Scientist: How does a nanobody grip a surface where exposed hydrophobic groups sit among charged side chains? The target is the S1 motif domain of RRP5, an rRNA biogenesis protein from Arabidopsis thaliana.

Target sequence: GSVVHAEITEIKPFELRVNFGNSFRGRIHITEVNDASTSDEPFAKFRVGQSISARVVAKPCHTDIKKTQLWELSVK

Starting nanobody: QVQLQESGGGLVQAGGSLRLSCAASGSSLSDYDVGWYRQAPGKEREFVAGIARKRPKRYADSVKGRFTISRDNDTVYLQMNSLKPEDTAVYYCAAKDYKYYRPDDDLFYWGQGTQVTVSS

Co-folded model of the target and the binder:
């Protein structure tokens, strides 16, 4: 539930990739972006390098411990 | 697990239309993000259009206003209007389970592809 400041590192077809907290990686799935279901350009206002406020909604999948972990974030 | 089959490709004149279909067998696609990708000879595969779980849609800039993605049960469609010769490519359907997002791999199930050829 915590709100974090995240920096967008990549804009993928179905998600934004972000860094936050100096060492954590996360993603914002397209379903977690406001108005995504009604827009043809749900990622149009986001840019690589942009800082955004996001809410932590889930922990990474633990089956990939230490390899690559993505926290689930939301901007809704 | 999920097997995808594309159909609807073919030869069409510039300005024409085609509708591609991507059908899943053995599983529901309701929890999948599904995308259309294309690859022309000598080029890298590129994203064309996608429809996510719960229906958000995205389009590549080159196809906006001409292509429409939609979903009906376990079939995903790509309606392609106002086709141009530069749309010529093999079109692939790909599906990724929303719940099994992995940062260092893209666990997509891929179809075999369908050829779209647009003549002048």
């Amino acid at each position: 539930g915590s709100v974090v400041h995240a920096e967008i590192t990549e804009i993928k077809p179905f998600e934004l990739r972000v860094n936050f907290g100096n060492s954590f990686r996360g993603r914002i799935h397209i379903t977690e972006v406001n108005d995504a279901s009604t827009s043809d350009e749900p990622f149009a206002k986001f840019r690589v390098g942009q800082s955004i406020s996001a809410r932590v909604v889930a922990k990474p999948c633990h089956t990939d411990i230490k390899k690559t972990q993505l926290w689930e974030l939301s901007v809704k | 697990q999920v097997q995808l089959q594309e159909s609807g490709g073919g030869l069409v004149q510039a300005g024409g239309s085609l509708r591609l279909s991507c059908a899943a067998s053995g599983s529901s696609l309701s929890d999948y993000d599904v995308g259309w990708y294309r690859q022309a000879p000598g080029k890298e595969r590129e994203f064309v259009a996608g429809i996510a779980r719960k229906r958000p849609k995205r389009y590549a800039d080159s196809v906006k206003g001409r292509f429409t993605i939609s979903r009906d049960n376990d079939t995903v469609y790509l309606q392609m209007n106002s086709l141009k010769p530069e749309d010529t490519a093999v079109y692939y359907c790909a599906a990724k389970d929303y719940k099994y997002y992995r940062p260092d791999d893209d666990l997509f199930y891929w179809g075999q592809g369908t050829q779209v050829t647009v003549s002048s």

Colleague: It has to cover the greasy parts without stranding the charges. All structures and outcomes here are computed, not measured, with binding changes reflecting how a predictive model rates each variant's interface. Numbering runs sequentially along each chain, without an antibody scheme.

Scientist: The first round changes the binder's Pro56 to Ile and Lys57 to Thr in CDR2, and Tyr101 to Leu in CDR3. What happens?

Colleague: The variant ranks about level with the starting design, which remains the parent sequence. Ile56 covers target Ile30, Thr31 and Ala36 as proline does, and Leu101 takes over tyrosine's place against target Arg27, Leu70 and Glu72. Thr57 gives up only marginal contacts.

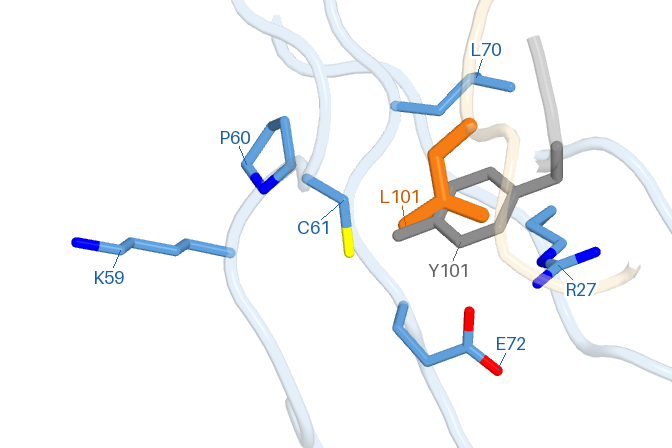
Tyr101 to Leu near target Arg27, Leu70 and Glu72, with the old side chain gray, the new one orange and target residues blue. The close-ups each come from a single predicted structure, whose polar contacts are dashed; only those that persist from model to model count as bonds in the text.

Scientist: What about Ala52 to Glu, Tyr98 to His and Pro103 to Leu?

Colleague: The predicted effect is strongly negative. In the parent, Ala52 rests against target Phe14, Tyr98 lies against target His29, and Pro103 meets target Thr68, Gln69 and Leu70. The variant has no reliable placement. A carboxylate beside the phenyl ring could be costly, but that is an inference.

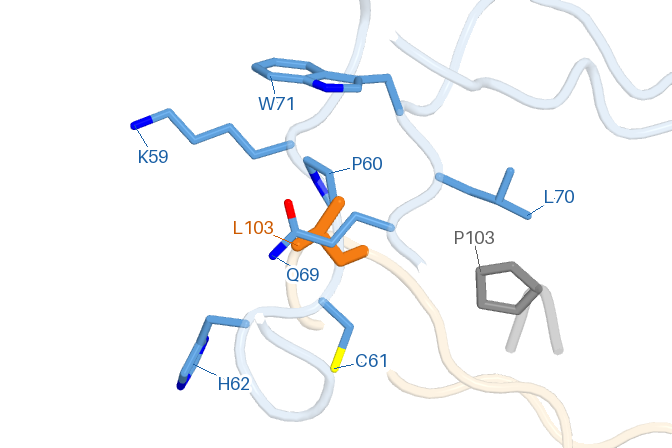
Pro103 to Leu, with the variant laid onto the earlier pose, near target Gln69, Leu70 and Trp71.

Scientist: And Lys54 to Thr alone, in CDR2?

Colleague: It scores below the parent, and its binding geometry is uncertain. Lys54 only brushes target Thr31 and Ser37, so the contacts don't explain the loss.

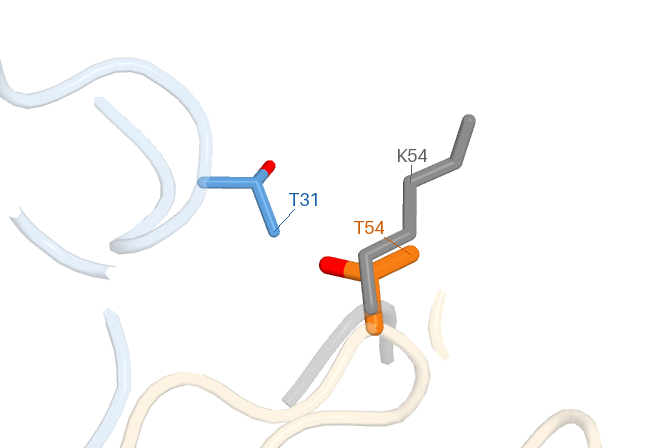
Lys54 to Thr near target Thr31.

Scientist: How do Ile51 to Asp, Arg53 to Val and Tyr59 to Asp fare?

Colleague: That is expected to be a much weaker binder, with no dependable pose. The original residues merely graze target Phe14, Thr31 and Asp40, respectively. Ile51 typically faces a nanobody's core, so a charge there might disturb the support for CDR2.

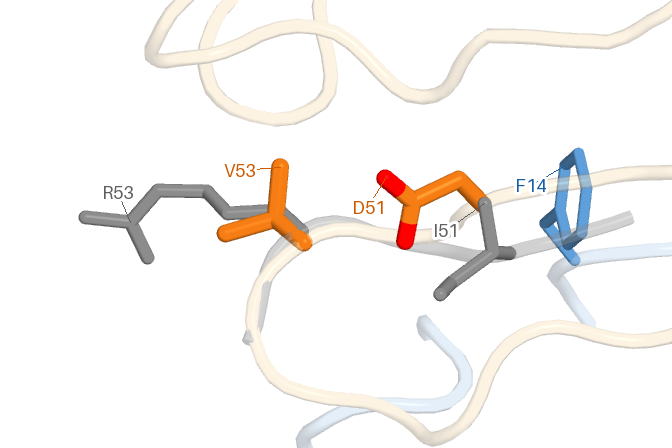
Arg53 to Val and Ile51 to Asp, with target Phe14.

Scientist: Within CDR3, what of Lys96 to Leu, Tyr101 to Val and Pro103 to Leu?

Colleague: Predicted affinity is essentially unchanged. Leu96 removes a positive charge near target Arg17, while Val101 and Leu103 keep only light contact around target Leu70, and binder Phe108 leaves target Phe14. Less repulsion may offset looser packing. Since Leu103 is tolerated here, it seems unlikely to explain round two by itself.

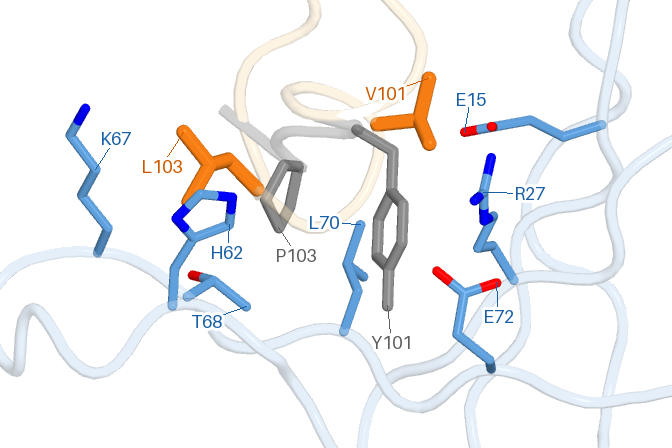
Pro103 to Leu and Tyr101 to Val near target Arg27, Thr68, Leu70 and Glu72.

Scientist: Suppose we combine Ala52 to Gly, Tyr98 to Phe and Tyr101 to Trp.

Colleague: The combination ranks lower, and the model cannot place it with confidence. It removes the methyl against target Phe14, strips the hydroxyl from the ring beside target His29, and adds bulk near target Arg27 and Leu70. Any of these could matter.

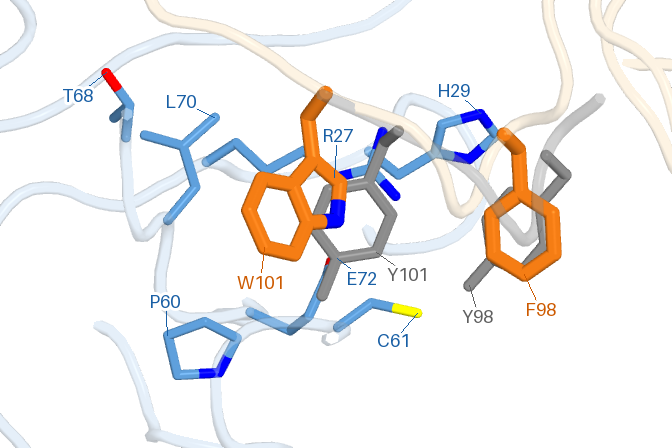
Tyr101 to Trp and Tyr98 to Phe near target Arg27, His29, Leu70 and Glu72.

Scientist: What comes of Pro56 to Ile, Tyr101 to Arg and Arg102 to Thr?

Colleague: The predicted effect is strongly positive, and this becomes the parent sequence. Arg101 keeps tyrosine's packing partners, adds a salt bridge to target Glu72, and hydrogen bonds to target Gln69 and the backbone of Lys59 and Leu70. That plausibly outweighs its closeness to the target's positive Arg27.

Thr102 gives up arginine's salt bridge to target Asp64, but rests against target Lys67 and hydrogen bonds through its backbone to target Arg17. Ile56 extends its reach to target Ser37, and binder Asp105 now pairs with target Lys12. The replacements arrive together, so they share the credit.

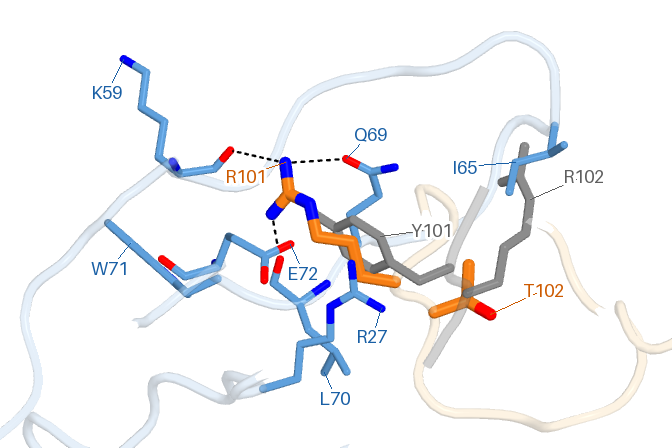
Tyr101 to Arg and Arg102 to Thr near target Arg27, Lys59, Gln69, Leu70 and Glu72.

Scientist: From that parent, what do Ala52 to Met, Lys99 to Gln and Pro103 to Lys do?

Colleague: They are expected to reduce affinity sharply, and no trustworthy pose emerges. Lys99 has little contact to lose. Methionine may crowd the space beside target Phe14, and lysine brings positive charge to where Pro103's backbone bonds to target Arg17.

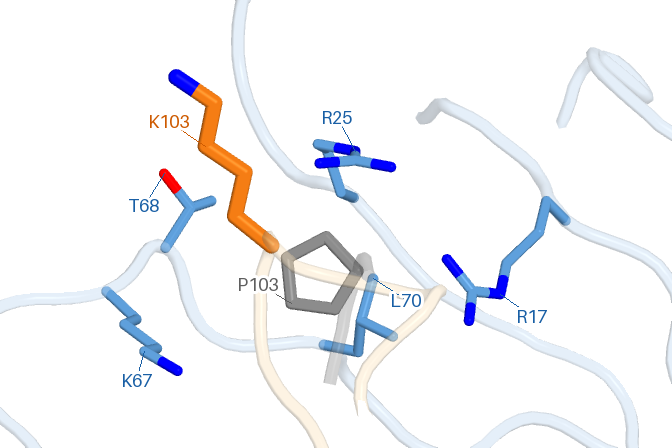
Pro103 to Lys near target Arg17, Arg25 and Lys67.

Scientist: And Gly35 to Pro in CDR1, with Lys57 to Leu and Tyr98 to Asn?

Colleague: This round scores below the parent. Pro35 gains contact with target Phe14, while Leu57 has no lasting partner. Asn98 still hydrogen bonds to target Arg27 but lacks tyrosine's packing against target His29. Binder Arg58 also loses its hold on the target's Lys12 backbone, Pro13 and Phe43, so the added contact may come at the expense of the surrounding fit.

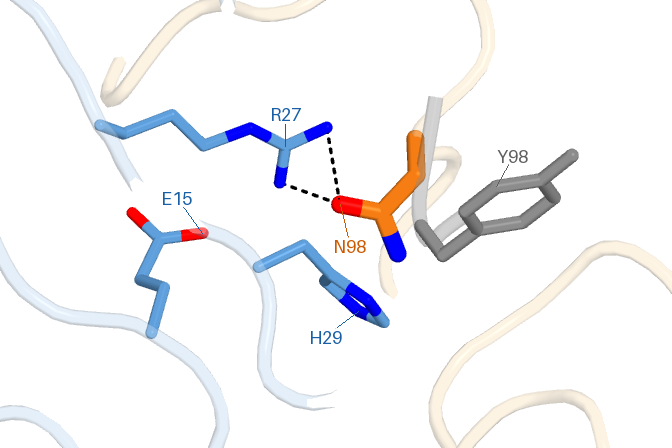
Tyr98 to Asn near target Glu15, Arg27 and His29.

Scientist: How about Ala52 to Gln, Arg53 to Ala and Arg58 to Asn, all in CDR2?

Colleague: The variant ranks far lower. Arg58 stretches across target Pro13, Ile30, Pro42 and Phe43 while hydrogen bonding to the backbone of target Lys12 and Pro13. The shorter asparagine keeps only the Pro13 bond and the Pro42 contact. Gln52 shifts from target Phe14 to His29, Ile30 and Thr31, and Ala53 loses a faint contact. Arginine's lost reach is a plausible cause, though it is not isolated.

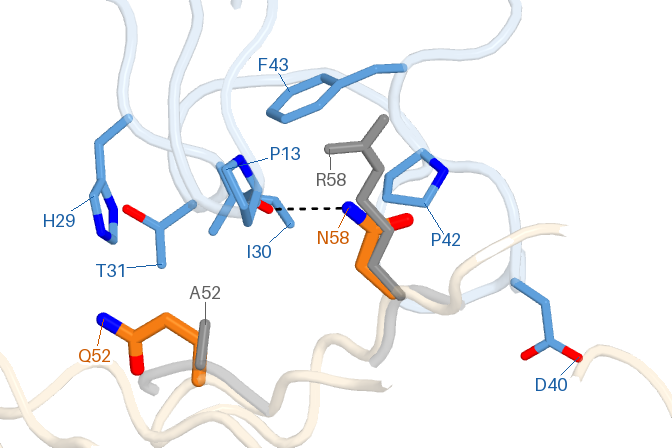
Arg58 to Asn and Ala52 to Gln near target Pro13, His29, Ile30, Pro42 and Phe43.

Scientist: What does the model make of Ala52 to Ser, Arg53 to Tyr and Pro103 to Glu?

Colleague: They are expected to enhance affinity, and all three enter the parent sequence. Glu103 keeps the backbone bond to target Arg17 and adds salt bridges to target Arg17 and Arg25, matching a basic patch that proline cannot neutralize. Tyr53 lies against target His29 and Thr31, where arginine only skims Thr31. Ser52 stays small, touching target Phe14 more lightly than alanine, and binder Lys54 settles against target Thr31. Charge pairing and ring packing may both contribute.

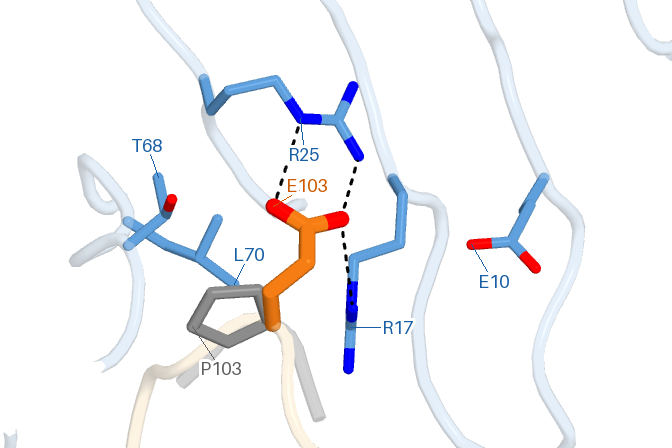
Pro103 to Glu near target Arg17, Arg25, Thr68 and Leu70.

Scientist: What about Lys57 to Thr by itself?

Colleague: It scores about the same, so the parent stays. Both side chains only graze the target around Pro42, suggesting that this lysine contributes little.

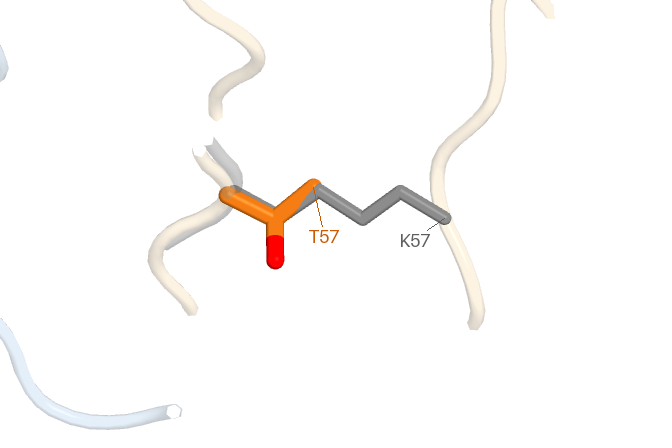
Lys57 to Thr, with no target residue near enough to draw.

Scientist: And Lys99 to Arg?

Colleague: The predicted effect is neutral, and the lysine stays. The charge is conserved, and either residue makes only glancing contact with target Arg27.

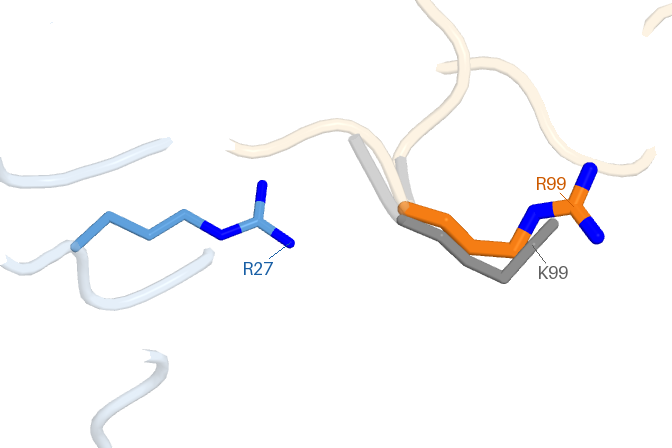
Lys99 to Arg near target Arg27.

Scientist: Where do Gly50 to Asn, Tyr53 to Pro and Asp105 to Leu lead?

Colleague: The result is expected to be a far weaker binder, and its placement is unresolved. Leucine cannot keep Asp105's salt bridges to target Lys12 and Arg17. Proline removes the ring against target His29 and constrains CDR2, while asparagine adds bulk near target Phe14. Each is a possible cost.

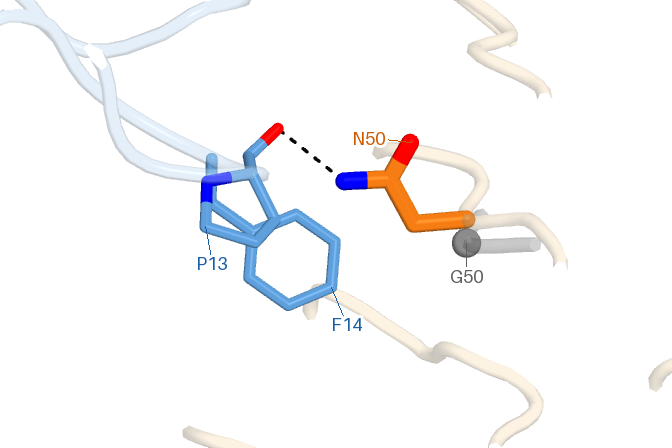
Gly50 to Asn near target Pro13 and Phe14.

Scientist: What happens with Asp33 to Gln in CDR1, plus Ser52 to Asp and Lys99 to Tyr?

Colleague: That scores far below the parent. Gln33 still meets target Phe14 but loses aspartate's hydrogen bond to target His29. Asp52 presses a charge against Phe14 and His29, and Tyr99 finds no steady partner. Binder Tyr53 leaves target Thr31, and binder Arg58 loses the target's Lys12 backbone and Phe43, suggesting that the disturbance spreads along CDR2.

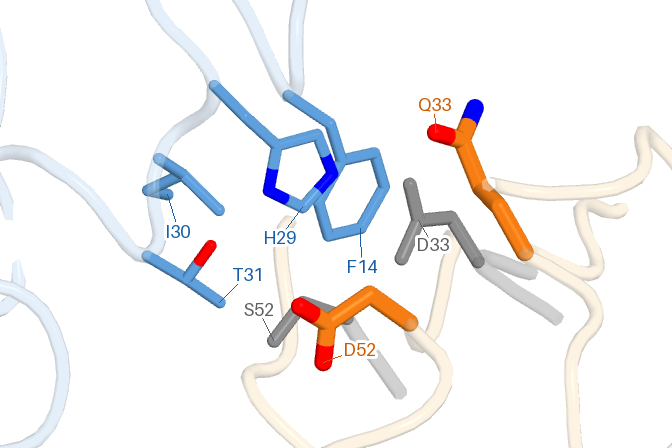
Ser52 to Asp and Asp33 to Gln near target Phe14, His29, Ile30 and Thr31.

Scientist: And Leu107 to Gly, in CDR3?

Colleague: It ranks higher and becomes the parent sequence. Neither residue holds a steady contact with the target, but binder Phe108 returns to target Phe14, and binder Lys96 forms a salt bridge with target Glu15. Glycine's flexibility may let the loop settle, so the benefit appears indirect.

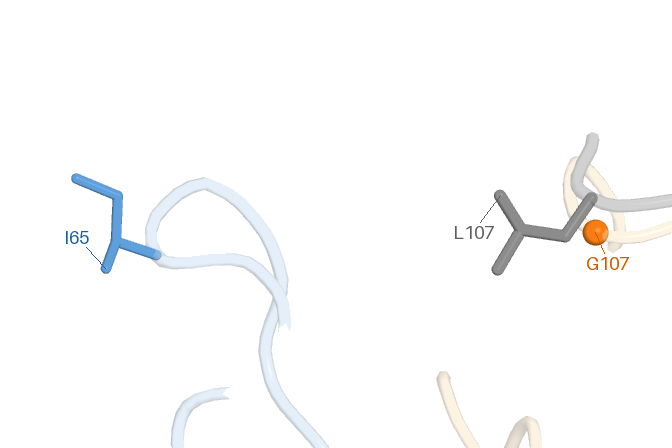
Leu107 to Gly near target Ile65.

Scientist: Which design is best overall?

Colleague: That last one, which ranks far above the start and has a confidently predicted interface. It carries Ser52, Tyr53, Ile56, Arg101, Thr102, Glu103 and Gly107.

Final nanobody: QVQLQESGGGLVQAGGSLRLSCAASGSSLSDYDVGWYRQAPGKEREFVAGISYKRIKRYADSVKGRFTISRDNDTVYLQMNSLKPEDTAVYYCAAKDYKYRTEDDDGFYWGQGTQVTVSS

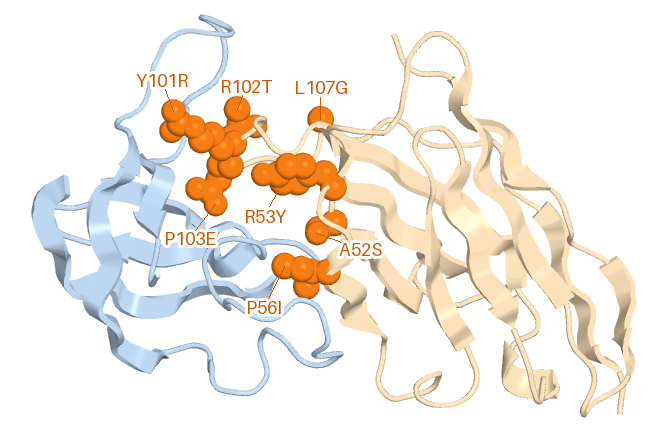
The final complex, with the target pale blue, the binder pale orange and side chains that differ from the start as orange spheres.

Scientist: So what does this target want from a binder?

Colleague: The predictions favor close packing around target Pro13, Phe14, His29 and Ile30. The binder supplies aromatic rings at Phe47, Tyr53, Tyr98 and Phe108, a hydrophobic Ile56, a hydrogen bond from Asp33, and the long Arg58, which both packs and bonds to backbone.

They also favor matched charges. Binder Arg101, Lys96 and Lys64 pair with target Glu72, Glu15 and Glu41, respectively. Binder Glu103, Asp105 and Asp106 meet the target's basic Lys12, Arg17, Arg25 and Lys67, with the small, polar Thr102 alongside. Glycine suits binder position 107, while 57 and 99 tolerate the single replacements tried.

The predictions argue for keeping Lys54 and for alanine or serine at 52. They lean against bulk or charge there, a shorter residue at 58, a positive charge at 103, and replacing Asp33, Tyr98 or Asp105. Those warnings come from combined replacements, so they are less certain for any one position.